The target was a phage associated protein with this sequence: METTYIVQAFDRQTVKGQSRLIPAAAMQFNRESDALRRVDRMAEQHAGVVAVAQEFDGDSGEMGKTTLLAQHGDVPEELLENF

The starting antibody Fv, numbered sequentially along each chain, was: VH: QVQLVQSGAEVKKPGASVKVSCKAFGYTFTDHRIHWVRQAPGQGLEWVGWIKPDDGSTKYAQKFQGRVTMTRDTSISTAYMELSRLRSDDTAVYYCARFKDIVWPGSRAVWGQGTMVTVSS VL: DIQMTQSPSSVSASVGDRVTIACRASQDILNLLNWYQQRPGKAPQLLIYAADKLQSGVPSRFSGSGSGTDFTLTINSLQPEDFATYYCQQTFSSSRTFGGGTKLEIK

Backbone model:
């Protein structure tokens, strides 16, 4: 089992006078520490940020355990339940 | 490799209960939710609920609250769905599934072969 | 639970046609929507995840688009093996609800 680290940002946009949360860029890292540092920087630039550790089988590509590492700002509550 | 294998077809009378099993192969059973989805003949897919095998927690669709119970046995990598107080409109194929996680690359969604449950008087 | 509304309920088309199928969510689900193909007598198979990402092994004639509440599946240059029923599924909440399905008939 190998681990990759994913950081997903969210931005708030106004559409027809309604505020809505839109996914922004997602980034992938080989090291947990790099992902956590990126979360800190992205939290200053985006409405919300979430980071996860994702286990996978390097040979088959099968996904293993997902672990929530960090969240900042506006991250939809229902989305967090997926972890 | 990765596979979900379900128990065989069931015929039940109204008012009875049914318990369908779903055995997982080729992956760490406790790493992923098991979802249950049903499909009545000629109808669409209907989400029933999920179980997290690691801690046994569950969530059910509002329609099934009070009639469905999902359990698991981690020692044999098997999930169960029990539906009680059966009605004729519970006649359906019941699937267990492991769904792809949000936005993450990699694995496919994995579905069991389905279990036909027929409820007739 | 999040309601998913799919249209049309059926479509008849010829080989080589371009077909579009719409899906609408009862709330904003970001880009967290999957598309499945189900052939008669088989379990559904994943085509597209995260609105526009093609699952490995799926032909490039399939594409998805949309975000928020409105999503589209497009099949370019329809092939005979594309006769099936197609379902959208929201993955925003853990409740993984499905649209009502679209039956595609090849003419």
């Amino acid at each position: 089992m190998e681990t990759t680290y994913i950081v997903q940002a969210f931005d708030r946009q106004t559409v027809k006078g309604q505020s809505r949360l839109i996914p922004a860029a997602a980034m992938q890292f080989n090291r947990e520490s790099d992902a956590l540092r990126r979360v800190d920087r992205m939290a200053e630039q985006h409405a919300g940020v979430v980071a996860v550790a994702q286990e996978f089988d390097g040979d088959s590509g099968e996904m293993g355990k997902t672990t929530l590492l960090a969240q900042h700002g506006d991250v939809p509550e229902e989305l967090l339940e997926n972890f | 490799q990765v596979q979900l294998v379900q128990s065989g077809a069931e015929v039940k009378k109204p008012g009875a209960s049914v318990k369908v099993s779903c055995k997982a192969f080729g992956y760490t059973f406790t790493d992923h939710r098991i979802h249950w989805v049903r499909q009545a003949p000629g109808q669409g897919l209907e989400w029933v609920g999920w179980i997290k095998p690691d801690d046994g927690s569950t969530k059910y669709a509002q329609k099934f609250q009070g009639r469905v119970t999902m359990t698991r046995d981690t020692s044999i990598s098997t999930a169960y769905m029990e539906l009680s107080r059966l009605r004729s409109d519970d006649t359906a194929v019941y699937y267990c599934a492991r769904f792809k996680d949000i936005v993450w690359p990699g694995s496919r969604a994995v579905w069991g072969q389905g279990t036909m449950v027929t409820v007739s008087s | 639970d999040i309601q998913m509304t799919q249209s049309p309920s059926s479509v008849s088309a010829s080989v080589g046609d371009r077909v579009t199928i719409a899906c609408r969510a009862s709330q904003d689900i970001l880009n967290l929507l999957n598309w499945y193909q189900q052939r008669p007598g088989k379990a559904p198979q994943l085509l597209i995840y995260a609105a526009d990402k093609l699952q490995s092994g799926v032909p490039s004639r399939f594409s998805g688009s949309g975000s928020g509440t409105d999503f589209t599946l497009t099949i370019n240059s329809l092939q005979p093996e594309d006769f099936a029923t197609y379902y959208c599924q929201q993955t925003f909440s853990s409740s993984r609800t499905f649209g009502g399905g679209t039956k595609l008939e090849i003419k």

Nothing was measured in a lab, so every structure and outcome here is a computational prediction.

## Trial 1: Light-chain position 92

The first replacement was light-chain phenylalanine 92 to leucine, in CDR-L3. The ring had rested against target Pro76 and Glu78, while its backbone hydrogen-bonded to Asn82. Predicted binding was essentially unchanged, so the starting design remained the parent sequence, the basis for the next trial. Leucine kept the backbone bond and touched target Glu78 and Leu79, suggesting that a ring was optional here.

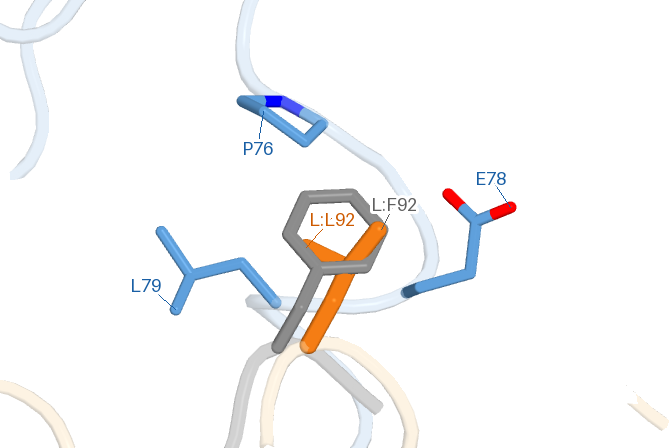
Light-chain phenylalanine 92 (gray) to leucine (orange), with target Pro76, Glu78 and Leu79 in blue. Each close-up shows one of several predicted models, with close polar atoms joined by dashes; some don't hold up in repeat predictions, and the text doesn't count them.

## Trial 2: Heavy-chain position 103

Heavy-chain valine 103 to phenylalanine altered a CDR-H3 residue with no consistent target contact. The variant was a better predicted binder and became the parent sequence. The ring reached target Gln8 and Phe83, probably covering surface that valine was too short to bury.

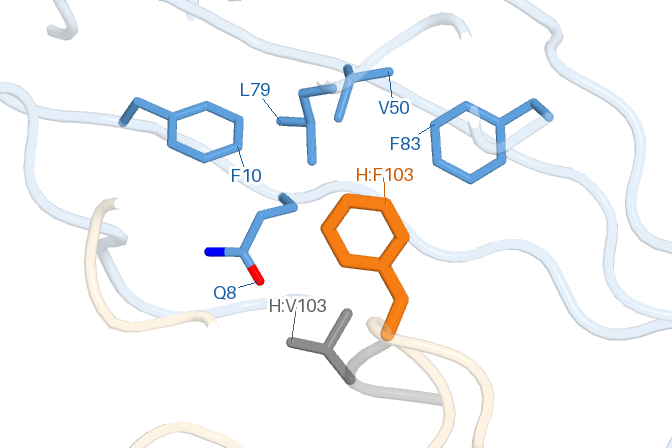
Heavy-chain valine 103 to phenylalanine, near target Gln8, Val50, Leu79 and Phe83.

## Trial 3: Light-chain position 30

Next came light-chain leucine 30 to tyrosine, where CDR-L1 lay against target Phe10, Leu21 and Pro23. It underperformed in silico and was dropped. Tyrosine touched target Arg20 through Pro23 and hydrogen-bonded to the Leu21 backbone, but lost Phe10, a hydrophobic contact that may have mattered more.

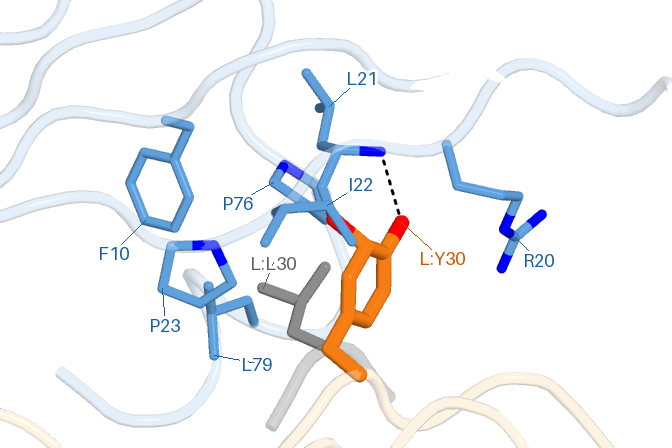
Light-chain leucine 30 to tyrosine, near target Phe10 and Arg20 through Pro23.

## Trial 4: Heavy-chain 106 and light-chain 92

This trial paired heavy-chain glycine 106 to arginine with light-chain phenylalanine 92 to leucine. The CDR-H3 glycine had no lasting contact, while the phenylalanine met target Pro76, Glu78 and Asn82. Predicted binding improved, and both replacements were carried forward. Leucine added target Leu79, whereas arginine only grazed Gly61. Leucine's earlier neutral result hinted at a role for arginine, but the parent sequence had since changed, and arginine was not added alone.

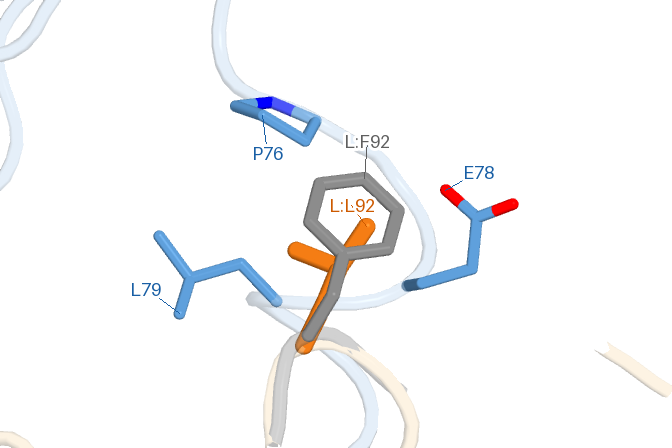
Light-chain phenylalanine 92 to leucine, beside target Pro76, Glu78 and Leu79.

## Trial 5: Heavy-chain position 33

Heavy-chain arginine 33 to glycine changed a CDR-H1 side chain that leaned on target Asn82 and hydrogen-bonded to the backbones of Glu81 and Asn82. The predicted effect was negative, so arginine stayed. Glycine made no stable contact, and a new bond from heavy-chain Lys52 to the target Phe83 backbone apparently could not compensate.

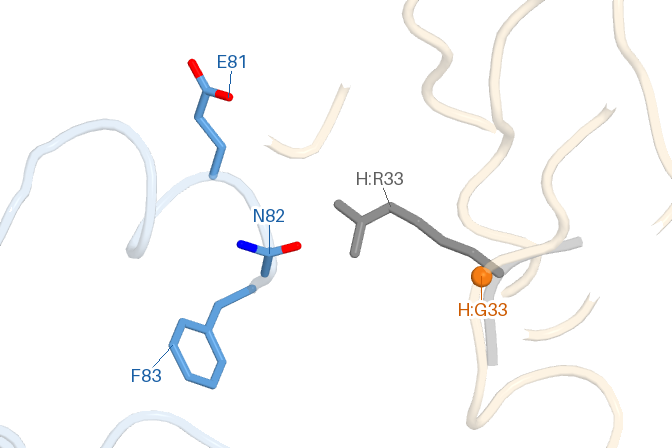
Heavy-chain arginine 33 to glycine, near target Glu81, Asn82 and Phe83.

## Trial 6: Light-chain position 30

Light-chain leucine 30 to phenylalanine revisited the contact with target Phe10, Leu21 and Pro23. Predicted binding fell sharply, and leucine was retained. The ring touched target Leu21, Pro23 and Pro76 but, like tyrosine, missed Phe10. A branched side chain seemed to fit this patch better than a flat ring.

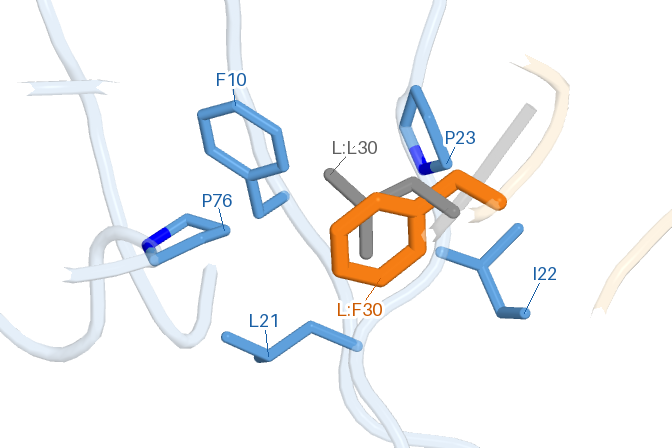
Light-chain leucine 30 to phenylalanine, near target Phe10, Leu21, Pro23 and Pro76.

## Trial 7: Heavy-chain position 33

Heavy-chain arginine 33 to asparagine put another polar group where arginine bonded to the target backbone at Glu81 and Asn82. This was a poorer predicted binder and was set aside. Like glycine, asparagine held no contact, suggesting that arginine's reach mattered.

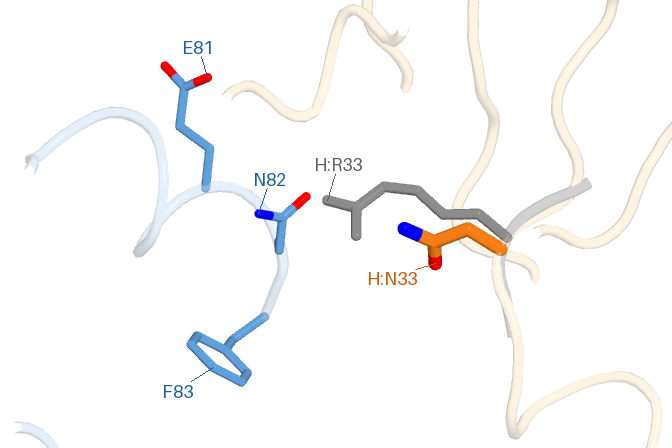
Heavy-chain arginine 33 to asparagine, near target Glu81, Asn82 and Phe83.

## Trial 8: Heavy-chain position 103

Heavy-chain phenylalanine 103 to leucine exchanged a ring that now sat among target Val50, Val52, Leu79 and Phe83. The variant outperformed the parent sequence in silico and took its place. Leucine touched target Gln8, Val52 and Phe83, while heavy-chain Ile102 gained contacts with target Asn82 and Phe83. Leucine may have offered more reach than valine with less crowding than phenylalanine.

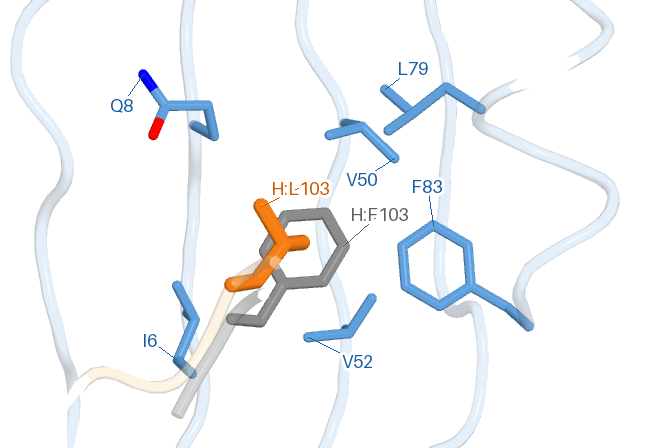
Heavy-chain phenylalanine 103 to leucine, among target Gln8, Val50, Val52, Leu79 and Phe83.

## Trial 9: Heavy-chain position 99

Heavy-chain phenylalanine 99 to tyrosine added a hydroxyl to a CDR-H3 ring that only brushed target Met63. The predicted effect was strongly negative, and phenylalanine stayed. Tyrosine had no consistent target contact, and heavy-chain His32 lost its packing against target Met63 and Gly64. The hydroxyl may have disturbed neighbouring loops, since direct contacts explained little.

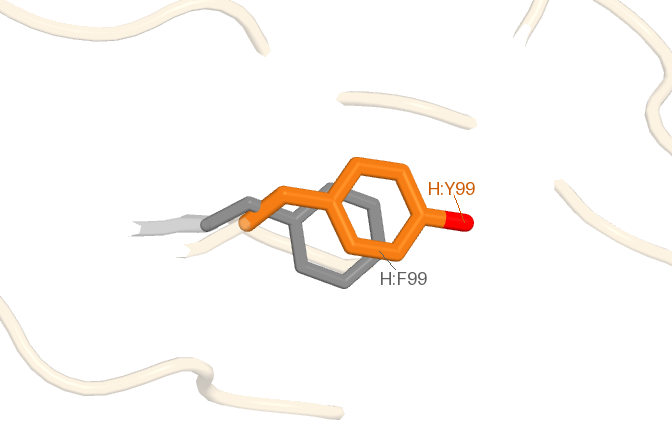
Heavy-chain phenylalanine 99 to tyrosine, with no target residue close enough to show.

## Trial 10: Light-chain position 92

Light-chain leucine 92 to lysine placed a positive charge where leucine touched target Pro76, Glu78 and Leu79. The result was a far poorer predicted binder and was discarded. No reliable pose emerged, so contacts could not be assigned. Perhaps a site that accepted phenylalanine and leucine could not bury a charge.

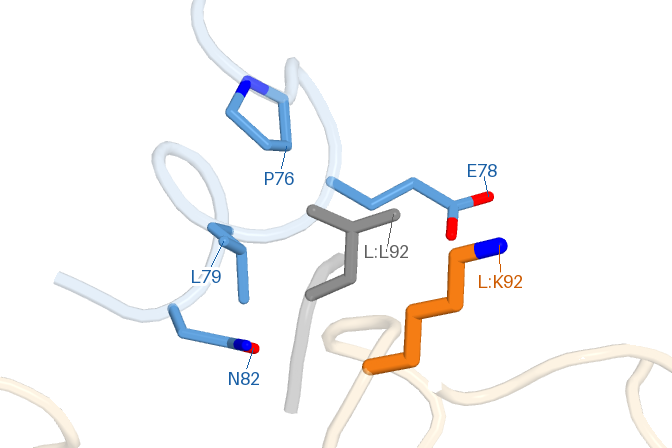
Light-chain leucine 92 to lysine, near target Pro76, Glu78, Leu79 and Asn82.

## Trial 11: Light-chain position 94

Light-chain serine 94 to glycine altered a CDR-L3 residue that nestled against target Glu81 and hydrogen-bonded to it. Predicted binding was greatly reduced, so serine remained. Glycine only skimmed target Glu78, Glu81 and Asn82. The missing hydroxyl and a looser loop could both have contributed.

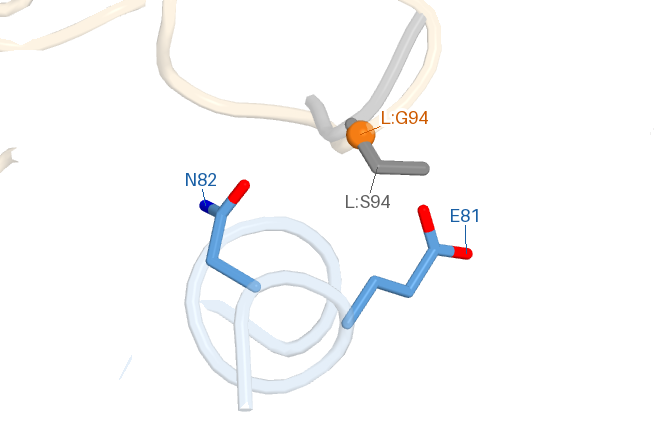
Light-chain serine 94 to glycine, beside target Glu81 and Asn82.

## Trial 12: Heavy-chain 102 and light-chain 91

Heavy-chain isoleucine 102 to proline, in CDR-H3, came with light-chain threonine 91 to aspartate, in CDR-L3. Isoleucine had contacted target Leu79, Asn82 and Phe83, while threonine just reached Asn82. The pair underperformed badly in silico, and neither was kept. Proline lost target Phe83, and aspartate still only grazed Asn82. Lost packing, a constrained backbone or the new charge could have been responsible.

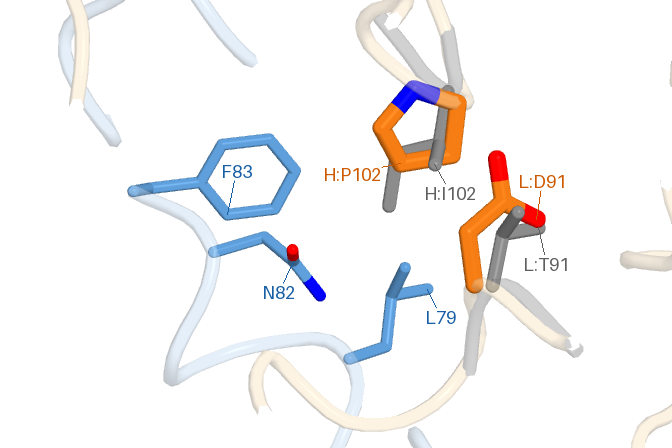
Heavy-chain isoleucine 102 to proline and light-chain threonine 91 to aspartate, near target Leu79, Asn82 and Phe83.

## Trial 13: Heavy-chain position 59

Heavy-chain lysine 59 to valine changed a CDR-H2 residue that formed a salt bridge with target Glu81. Predicted binding dropped steeply, and lysine stayed. Valine made no lasting contact, and light-chain Ser94 also lost target Glu81, suggesting that lysine helped position that glutamate.

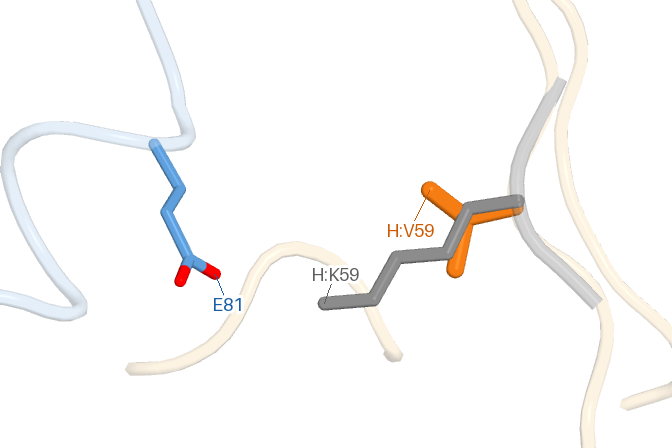
Heavy-chain lysine 59 to valine, near target Glu81.

## Trial 14: Light-chain position 96

Light-chain arginine 96 to leucine swapped a CDR-L3 side chain that hydrogen-bonded to target Asn82. This much poorer predicted binder was not carried forward. Leucine made no steady contact, and its inability to supply that bond was the likely cause.

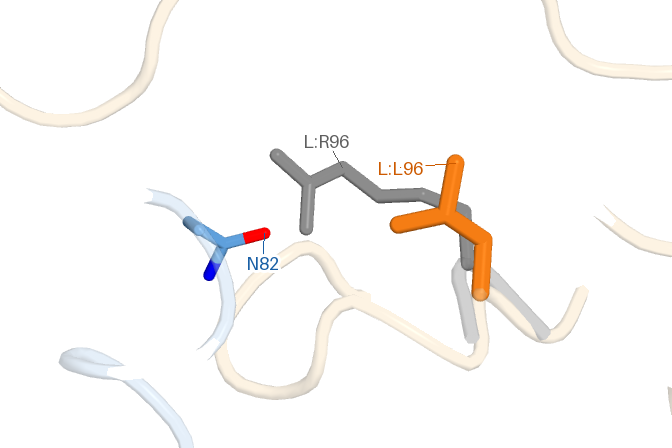
Light-chain arginine 96 to leucine, near target Asn82.

## Trial 15: Heavy-chain position 106

Heavy-chain arginine 106 to serine shortened a residue in glancing contact with target Phe56 and Gly61. Predicted binding was reduced, so arginine remained. Serine similarly brushed target Gly61 and Met63, leaving the contacts uninformative. Longer-range attraction to this acidic target might explain a preference for arginine.

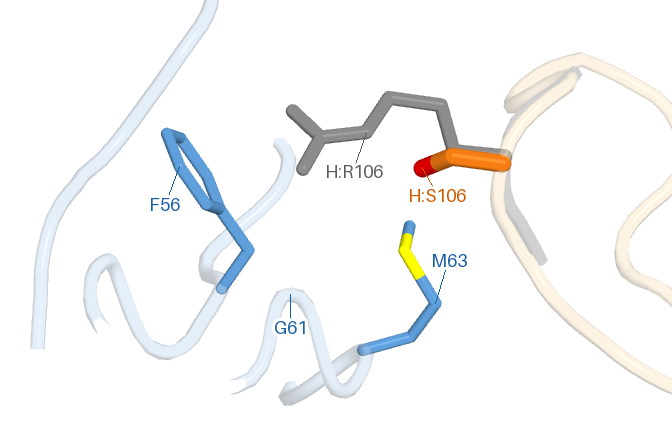
Heavy-chain arginine 106 to serine, near target Phe56, Gly61 and Met63.

## Trial 16: Light-chain position 32

Light-chain leucine 32 to tyrosine enlarged a CDR-L1 residue that scarcely reached target Leu79. The predicted effect was positive, and the replacement was kept. Tyrosine settled against target Phe10, Pro23 and Leu79, probably filling space that leucine had left open.

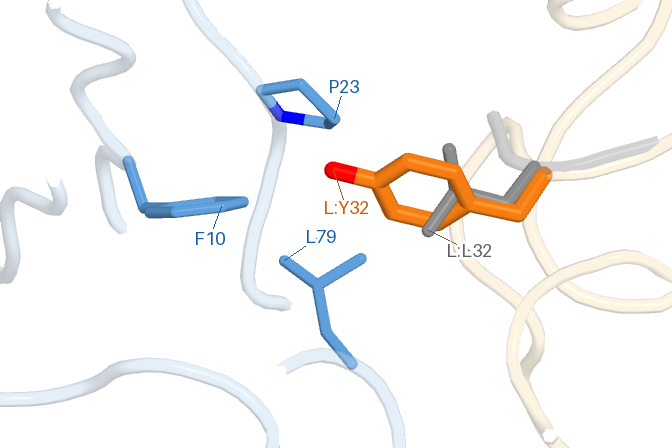
Light-chain leucine 32 to tyrosine, beside target Phe10, Pro23 and Leu79.

## What the predictions favored

The best design, a far better predicted binder than the start, carried heavy-chain Leu103 and Arg106 with light-chain Tyr32 and Leu92: VH: QVQLVQSGAEVKKPGASVKVSCKAFGYTFTDHRIHWVRQAPGQGLEWVGWIKPDDGSTKYAQKFQGRVTMTRDTSISTAYMELSRLRSDDTAVYYCARFKDILWPRSRAVWGQGTMVTVSS VL: DIQMTQSPSSVSASVGDRVTIACRASQDILNYLNWYQQRPGKAPQLLIYAADKLQSGVPSRFSGSGSGTDFTLTINSLQPEDFATYYCQQTLSSSRTFGGGTKLEIK

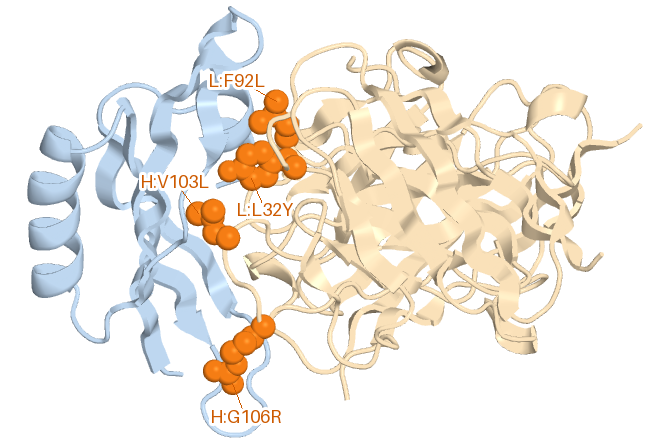
The final complex, with the target pale blue, the binder pale orange and side chains that differ from the start as orange spheres.

The predictions favored well-fitted hydrophobic contact around target Phe10, Pro23, Val52, Leu79 and Phe83. That meant leucine at heavy-chain 103 beside Ile102, leucine at light-chain 30, tyrosine at light-chain 32, and leucine or phenylalanine at light-chain 92.

They also favored polar partners for target Glu81 and Asn82: long, positive side chains at heavy-chain 33 and 59 and light-chain 96, plus serine at light-chain 94. Arginine was preferred at heavy-chain 106. In the final model, heavy-chain Arg98 and Arg108 formed salt bridges with target Glu62, and heavy-chain His32 and Trp104 lay against target Met63, although these positions were never varied.

The choices to avoid, by these predictions, were rings at light-chain 30, lysine at light-chain 92, tyrosine at heavy-chain 99, heavy-chain Pro102 combined with light-chain Asp91, and shorter substitutes for the polar side chains holding target Glu81 and Asn82.